# Mutating a minibinder against a DUF2769 protein

The target was a bacterial DUF2769 domain-containing protein.

Target sequence: MNQTTDVKVPFTRPNAKKCICWKCPVQADSECIEKNAEKMGEVMTTNFFEPDIIPGLYCSSGVAFCKDIDTSRPCICPECPVFIEYGLEKCHPTHHYCKNGRAICPF

Starting binder sequence: NPPPTYKDLRRVRRLIRLSYYHIQFIFSDDDDIDSEEFIQLLDQRIQEHFELLVEFRRILRELQQ

Backbone model:
């Protein structure tokens, strides 16, 4: 029987659409994020919905692939519809998923 | 507050691009295009995009002084 990780937030297109990381101060000056966001915005092709391309949903996918983000800046995750919908205030971590990794919830 | 700089202009331009790409992503499939939830999300993203354009214009005008 599979005893997999307790991943709370599914990595899905609907959740990515609600994600507000695109406007997060942590990512605002990153050229890596802008490049990946352009790929994410393209319609019609292949594997653009992947954790290492999508500049968001770090509460689901974990630490950001882009390393030129500024994690000293304020995190807006507590204001995010995804954070609220999935009750992430009861999970760990509760901010900066892009630095700290995905949300893990006690059952 | 100090006057805006060229760096501020570039930052807002990047946010405008990120907002645009995110809106494109929202239209990347045809799921629930007529749902109230989709319409409300799109309205919110459009308003945010508009505010960024207004901020860009404000900074540009101040740099011209």
């Amino acid at each position: 029987m599979n005893q997999t990780t307790d991943v709370k937030v599914p990595f899905t297109r609907p959740n990515a659409k609600k994600c507000i990381c695109w406007k997060c101060p942590v990512q605002a000056d990153s050229e890596c994020i802008e490049k990946n966001a352009e790929k994410m915005g393209e319609v019609m092709t292949t594997n653009f919905f992947e954790p290492d391309i999508i500049p968001g949903l770090y509460c689901s996918s974990g630490v950001a692939f882009c390393k030129d983000i500024d994690t000293s800046r304020p995190c807006i995750c507590p204001e995010c519809p995804v954070f609220i919908e999935y009750g992430l205030e009861k999970c760990h971590p509760t901010h900066h998923y892009c630095k700290n990794g995905r949300a893990i919830c006690p059952f | 507050n100090p006057p805006p700089t060229y760096k501020d202009l570039r930052r807002v331009r990047r946010l405008i691009r990120l907002s645009y790409y995110h809106i494109q992503f929202i239209f990347s499939d045809d799921d629930d295009i007529d749902s109230e939830e989709f319409i409300q999300l799109l309205d919110q993203r459009i308003q945010e995009h508009f505010e960024l354009l207004v901020e860009f214009r404000r900074i540009l005008r101040e740099l011209q002084q």

All structures and binding effects described here were predicted by computation, and none was measured in an experiment.

## Candidate 1: R14E and E48R

Both mutations reversed a charge on the binder. Arg14, in its first helix, had lain against the target's Ala28 and Asp29 and formed a salt bridge with Glu34. Glu48, in its second helix, had touched the target's Trp22 and paired with Lys23.

Predicted binding was far weaker, and the starting sequence remained the working design. No reliable pose emerged, but each swap would put like charges where opposite ones had been, so repulsion was a plausible cause.

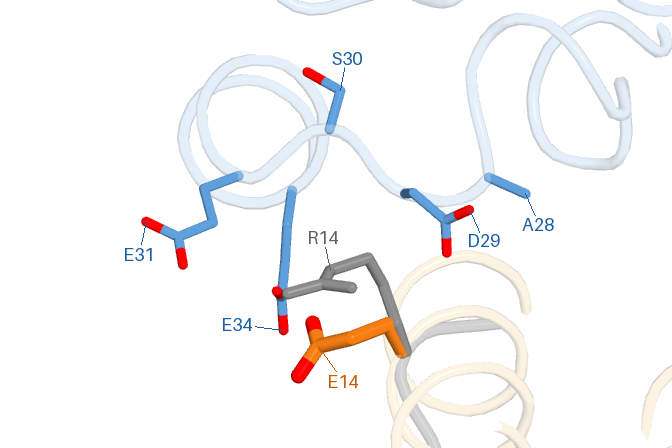
R14E laid onto the earlier design's pose, with the old side chain in gray, the new one in orange and target residues including Asp29 and Glu34 in blue. Dashes in these pictures mark polar contacts in a single prediction; the text counts only contacts that most of the models share.

## Candidate 2: R17Q, H22F and D29E

The binder's Arg17 had paired with target Glu34, and its loop residue Asp29 with target Lys17. Binder His22 had rested against the target's Lys17 and Trp22, hydrogen bonding to the Lys17 backbone.

The calculation strongly disfavored the trio, which was dropped. Gln17 only grazed target Glu38, Glu29 switched to target Arg13, and Phe22 met the target's Trp22 and Pro55. A phenyl ring cannot replace histidine's hydrogen bond, though the loss of the original salt bridges may also have mattered.

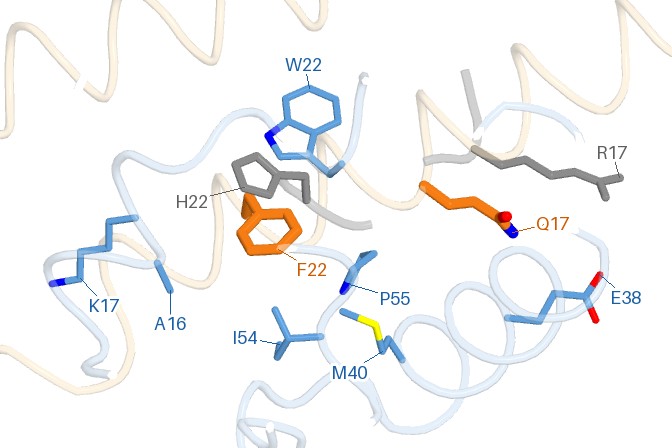
H22F and R17Q, with target residues including Lys17, Trp22, Glu38 and Pro55.

## Candidate 3: F27V and E48Y

Binder Phe27, in the first helix, had no lasting contact with the target, while Glu48 had sat against target Trp22 and Lys23.

Predicted binding was essentially unchanged, and neither mutation was kept. Val27 also stayed clear of the interface, and Tyr48 leaned on target Lys23. The salt bridge there seemed dispensable, at least with an aromatic ring covering the lysine.

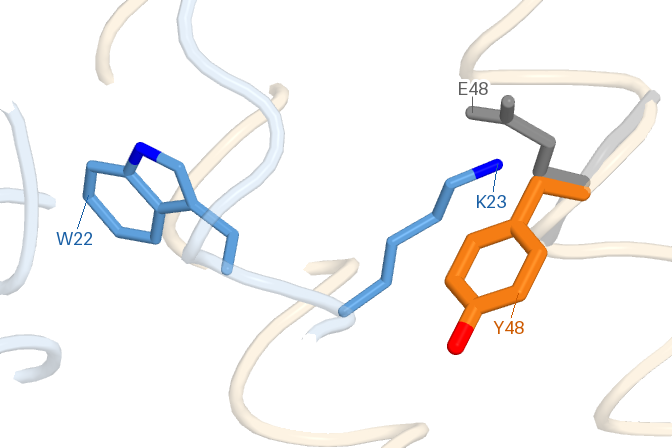
E48Y beside the target's Trp22 and Lys23.

## Candidate 4: R11H and F27Y

Arg11, in the binder's first helix, had held its positive charge close to the target's Arg73. The noncontacting Phe27 gained a hydroxyl group.

This pair came out level in the prediction, so the working design stood. His11 hydrogen bonded to target Asp29, and Tyr27 found no partner. Easing the apparent repulsion brought no net benefit.

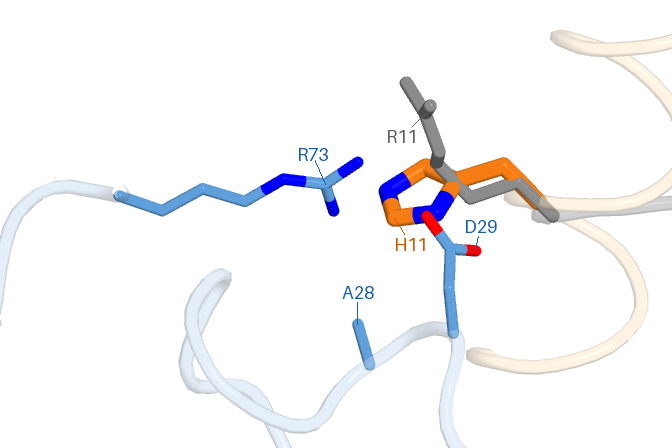
R11H with the target's Ala28, Asp29 and Arg73.

## Candidate 5: F25L and D29L

Binder Phe25, in the first helix, had nestled among the target's Ala16, Lys17, Met40 and Phe49. Binder Asp29 had been salt bridged to that same lysine.

The mutations were predicted to diminish binding and were discarded. Leu25 kept target Ala16 and Met40 but no longer reached Lys17 or Phe49, while Leu29 lay against target Arg13 and Lys17 without a charge to offer. Poorer filling of a largely hydrophobic pocket was one likely cost.

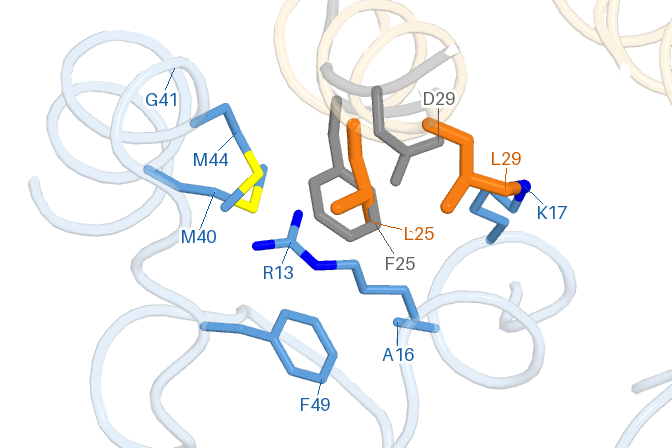
F25L and D29L, with target residues including Arg13, Ala16, Lys17, Met40 and Phe49.

## Candidate 6: F25I and F27H

The binder's pocket-filling Phe25 became a branched isoleucine, and Phe27, outside the interface, became histidine.

The candidate came out behind in the prediction and was set aside. Ile25 touched the target's Ala16 and Ile54 but lost Lys17, Met40 and Phe49. His27 made no steady contact. Since position 27 had tolerated other changes, losing the large ring at 25 was the likelier cause.

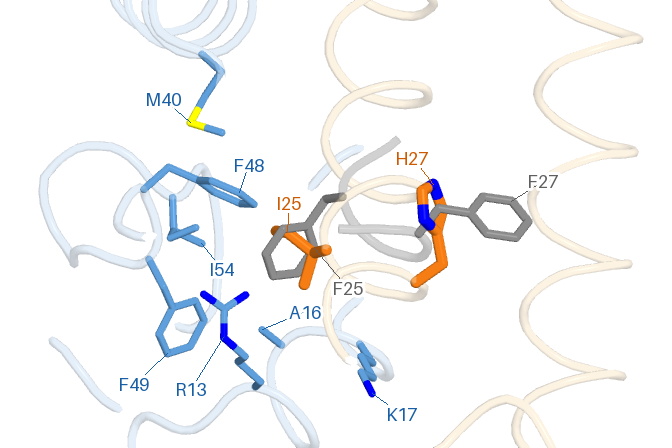
F25I and F27H, with target residues including Ala16, Met40, Phe49 and Ile54.

## Candidate 7: R11Q, S19F and I26E

All three sites lay in the binder's first helix. Arg11 had been near target Arg73, Ser19 had touched target Trp22, and Ile26 had rested on target Lys17 while hydrogen bonding to it through its own backbone.

These changes were predicted to destabilize the complex severely and were not kept. The model could not place the binder with confidence. Crowding at target Trp22 or lost nonpolar contact with Lys17 were possible reasons, but neither could be singled out.

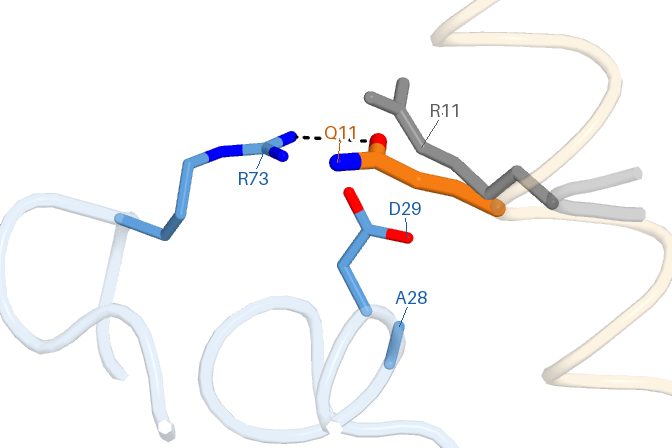
R11Q with the target's Ala28, Asp29 and Arg73.

## Candidate 8: L18S and E48A

Leu18, midway along the binder's first helix, had covered the target's Ile33 and Glu34. Binder Glu48 had contacted target Trp22 and Lys23.

Predicted binding was weaker, leaving the working design as it was. Ser18 hydrogen bonded to the backbone of target Trp22, and Ala48 touched that tryptophan but lost Lys23. Shrinking both side chains probably gave up more packing than the new bond repaid.

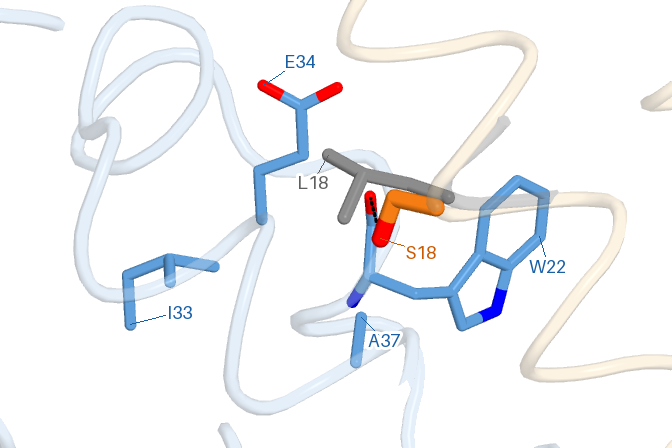
L18S with the target's Trp22, Ile33, Glu34 and Ala37.

## Candidate 9: S28W and R45F

Ser28, at the end of the binder's first helix, had hydrogen bonded to target Arg13. Arg45, in the second helix, had lain on target Trp22 and bonded to the backbone of Lys18.

The pair fell far behind in the prediction and was dropped. Trp28 settled against target Met44, and Phe45 made no lasting contact. The added aromatic bulk was apparently a poor trade for the hydrogen bonds.

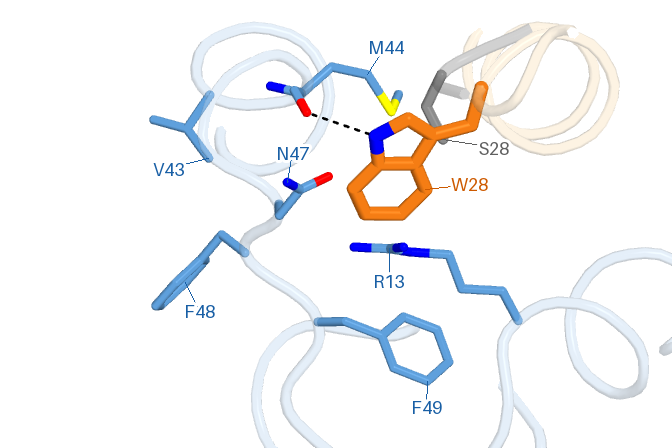
S28W with target residues including Arg13, Met44 and Phe49.

## Candidate 10: L18I, S28Q and D30P

Binder Leu18 had contacted target Ile33 and Glu34, and Ser28 had bonded to target Arg13. Asp30, in the binder's loop, had no regular partner.

The calculation favored this combination, and it became the working design. Ile18 fitted against the target's Trp22, Glu34 and Ala37. Gln28 kept the bond to target Arg13, reached the Met40 backbone and bonded to Lys17 through its own backbone. Pro30 only brushed target Lys17, which lost its salt bridge to binder Asp29. Glutamine's longer reach and a stiffer loop may both have helped, though no mutation was tested alone.

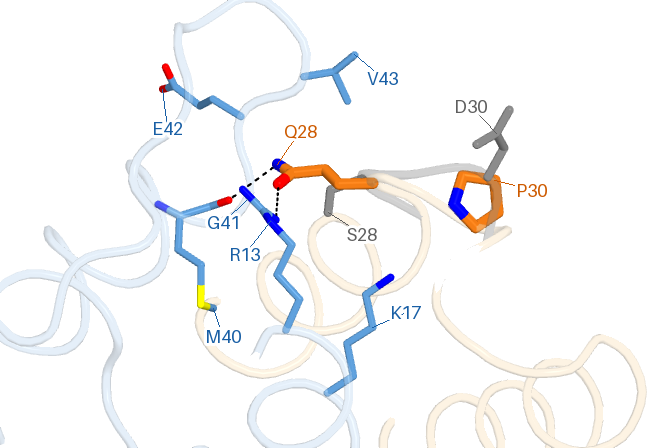
S28Q and D30P, with target residues including Arg13, Lys17 and Met40.

## Candidate 11: K7Q and L53K

Neither Lys7, early in the binder's first helix, nor Leu53, in the second, had been in steady contact with the target.

The pair was predicted to boost binding, and both mutations were carried forward. Gln7 just reached target Asp29, while Lys53 stayed out of the interface. The contacts did not explain the gain.

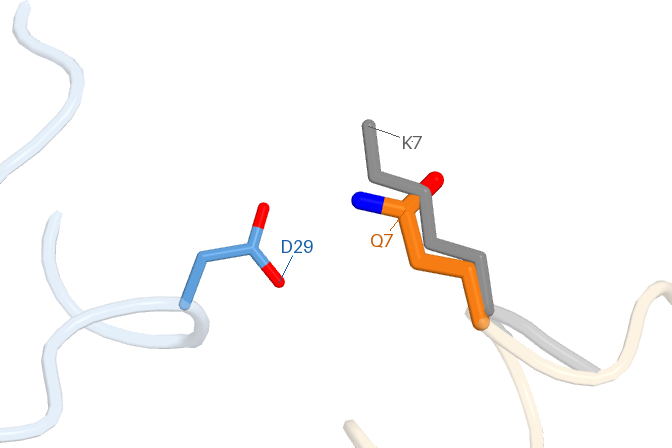
K7Q near the target's Asp29.

## Candidate 12: Y21I, I33E and E48I

Tyr21, in the binder's first helix, had lain across target Ala37 and Glu38. The binder's loop residue Ile33 had touched target Pro14 and Lys17, and Glu48 still met target Trp22 and Lys23.

Predicted binding was much weaker, and the working design was retained. Ile21 kept the tyrosine's partners, but Glu33 left the interface and Ile48 scarcely reached target Trp22 and Lys23. Loosening both the loop and the second helix probably contributed.

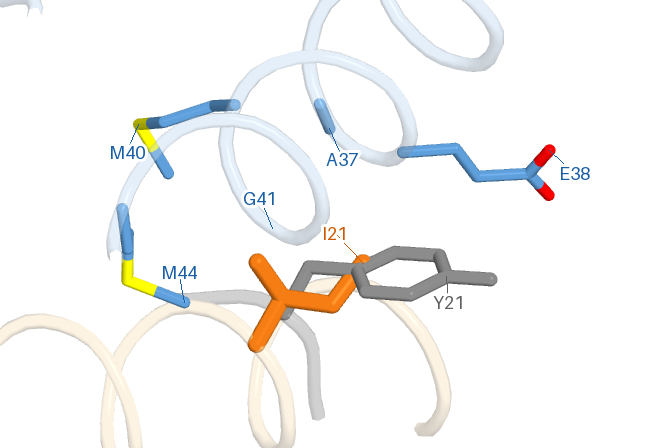
Y21I with target residues including Ala37 and Glu38.

## Candidate 13: R17N, I26L and E48Q

The binder's Arg17 and Glu48 had formed salt bridges with target Glu34 and Lys23, respectively. Binder Ile26 had packed against target Lys17 and made a backbone hydrogen bond to it.

The calculation disfavored these mutations, so none was kept. Asn17 hydrogen bonded to target Glu34, Gln48 retained only target Trp22, and Leu26 touched target Lys17 without the backbone bond. The binder's Gln28 and Asp29 lost their backbone bonds to that lysine too, suggesting a disturbed loop alongside the missing charges.

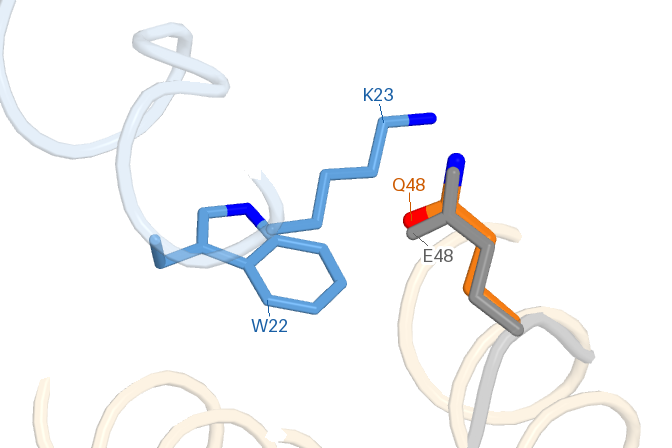
E48Q beside the target's Trp22 and Lys23.

## Candidate 14: R11Q, R14K and D32K

By now binder Arg11 had a salt bridge to target Asp29, and Arg14 lay along the target's Asp29 and Ser30 while pairing with Glu34. Asp32, in the binder's loop, had touched target Pro14 and paired with Lys17.

The changes were predicted to destabilize the complex greatly and were discarded. With no trustworthy pose, the cause was uncertain. Lys32 may have repelled target Lys17, while losing both arginines could have loosened the hold on the target's acidic patch.

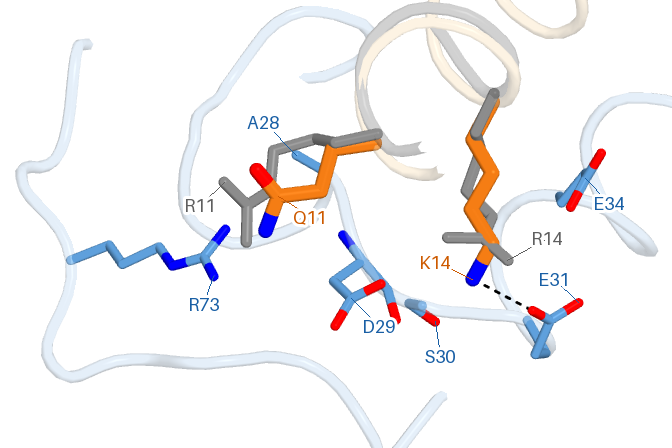
R14K and R11Q, with target residues including Asp29, Ser30, Glu34 and Arg73.

## Candidate 15: D29T, E37L and L42A

In the working design, binder Asp29 had paired with target Arg13 and made a backbone bond to Lys17. In the binder's second helix, Glu37 had paired with target Lys18, while Leu42 had no steady contact.

This candidate came out ahead in the prediction and became the working design. Thr29 rested on target Arg13, kept the backbone bond to Lys17 and added a side-chain bond to it. Leu37 only skimmed target Lys18, and Ala42 stayed away. Threonine's hydroxyl was a plausible source of the gain, which came despite the lost salt bridges, but the credit could not be assigned.

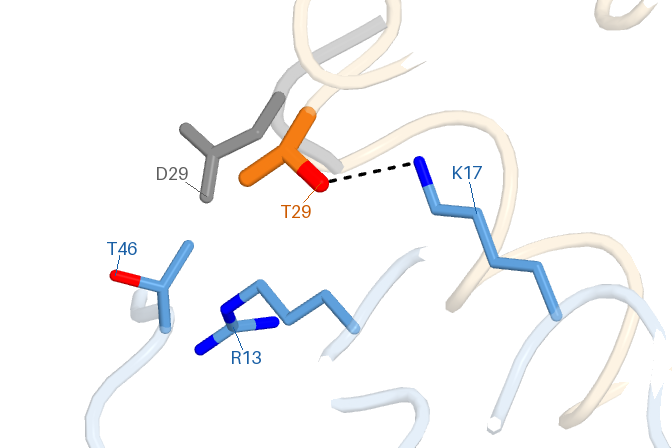
D29T with the target's Arg13, Lys17 and Thr46.

## Candidate 16: Q28S, T29I and I33P

Binder Gln28 had been hydrogen bonding to target Arg13 and to the backbone of Met40, Glu42 and Thr45, while touching Thr46. Binder Thr29 had bonded to target Lys17, and Ile33 had rested on target Pro14.

Predicted binding became far weaker, and the mutations were dropped. Ser28 merely touched target Met44, Ile29 grazed target Lys17, and Pro33 had no partner. Binder Asp32 also lost its salt bridge. Serine was probably too short to span the polar network, and isoleucine lacked threonine's hydroxyl.

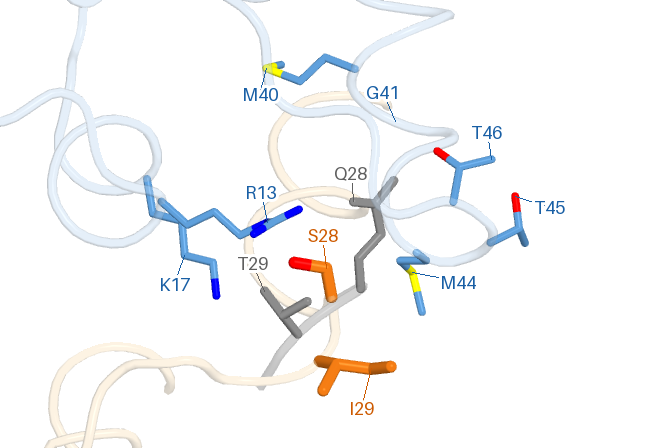
Q28S and T29I, with target residues including Arg13, Lys17, Met40, Met44 and Thr45.

## Candidate 17: Q28N, D32E and L41F

Binder Gln28 had linked target Arg13 to the backbone around Met40, and Asp32 had engaged target Pro14 and Lys17. Leu41, in the binder's second helix, had lain against target Lys17 and Lys18.

The set was heavily disfavored by the calculation and was not kept. Asn28 bonded only to the backbone of target Gly41. Glu32 kept the salt bridge but lost target Pro14, and Phe41 moved off target Lys17 to sit on Lys18 and Pro81. The shorter amide probably could not reach glutamine's partners, though the other changes may have shared the cost.

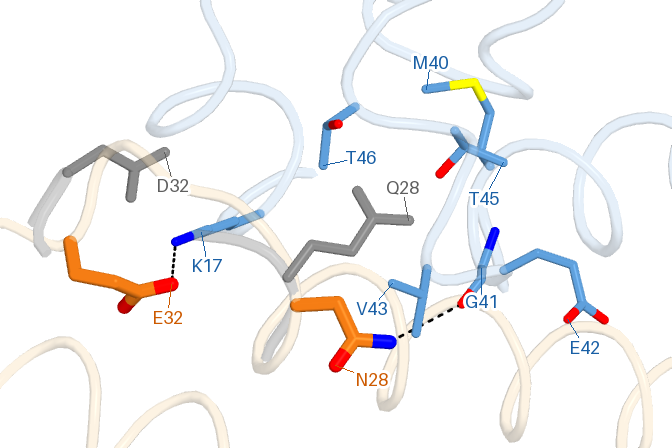
Q28N and D32E, with target residues including Lys17, Met40, Gly41 and Thr45.

## Candidate 18: Y21R, D32E and L41Y

Binder Tyr21 had covered target Ala37 and Glu38. The binder's Asp32 and Leu41 had both met target Lys17, and had touched Pro14 and Lys18, respectively.

The mutations were predicted to diminish binding and were set aside. Arg21 lay along the target's Ala37, Glu38 and Gly41, Glu32 lost the salt bridge, and Tyr41 shifted to target Lys18 and Pro81. As with Phe41, the binder's Ser19 came away from target Trp22 and its His22 stopped packing against target Lys17. A ring at 41 may have pried this region apart, although D32E was present both times.

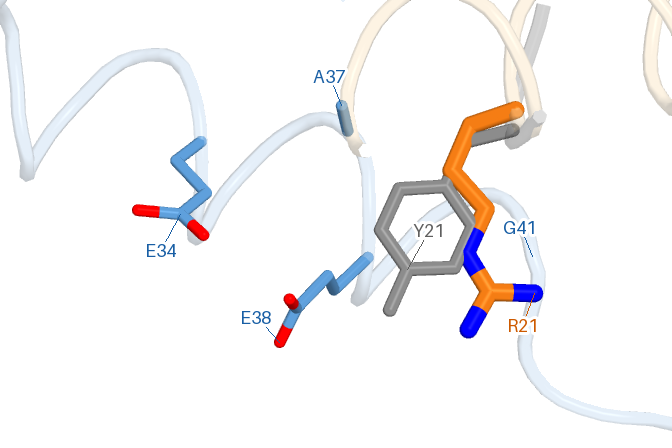
Y21R with the target's Glu34, Ala37, Glu38 and Gly41.

## The final design

Candidate 15 was the best overall, carrying K7Q, L18I, S28Q, D29T, D30P, E37L, L42A and L53K. Its predicted binding was far stronger than that of the starting binder, and its interface was modelled with confidence.

Final binder sequence: NPPPTYQDLRRVRRLIRISYYHIQFIFQTPDDIDSELFIQLADQRIQEHFELKVEFRRILRELQQ

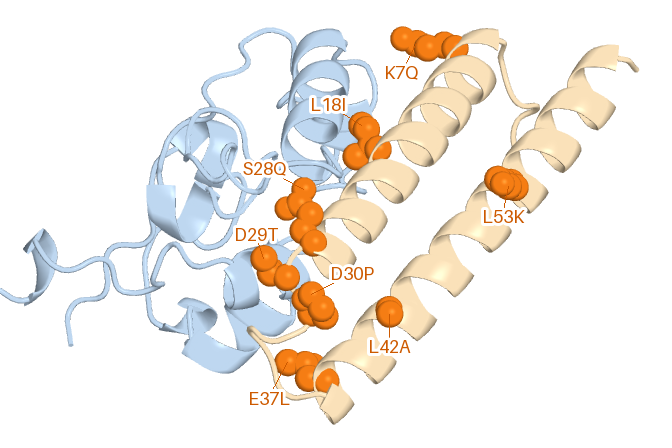
The whole final complex, with the target in pale blue, the binder in pale orange and the side chains that differ from the start as orange spheres.

## What this target wants from a binder

Mutations always came in groups, so preferences at single positions were inferred. The predictions favored a large aromatic ring at binder position 25, filling the pocket around target Ala16, Met40 and Phe49, and a branched hydrophobic residue at 18, against target Trp22 and Ala37. They also favored glutamine at 28, long enough to join target Arg13 to the backbone around Met40.

Target Lys17 was a hub, met by the binder's His22, Ile26, Thr29, Asp32 and Leu41. The favored arrangement offered it hydrogen bonds, a short acidic side chain and aliphatic packing. Elsewhere, the predictions favored arginines at binder positions 14 and 17 facing target Glu34, and Arg45 and Glu48 beside target Trp22 and Lys23. Tyrosine at 48, histidine at 11 and substitutions at 27 appeared tolerable.

The calculation disfavored candidates that reversed the charges at binder positions 14, 32 or 48, shrank Phe25, shortened Gln28, replaced Ile33 with glutamate or proline, or put aromatic rings at 19, 22, 28, 41 or 45.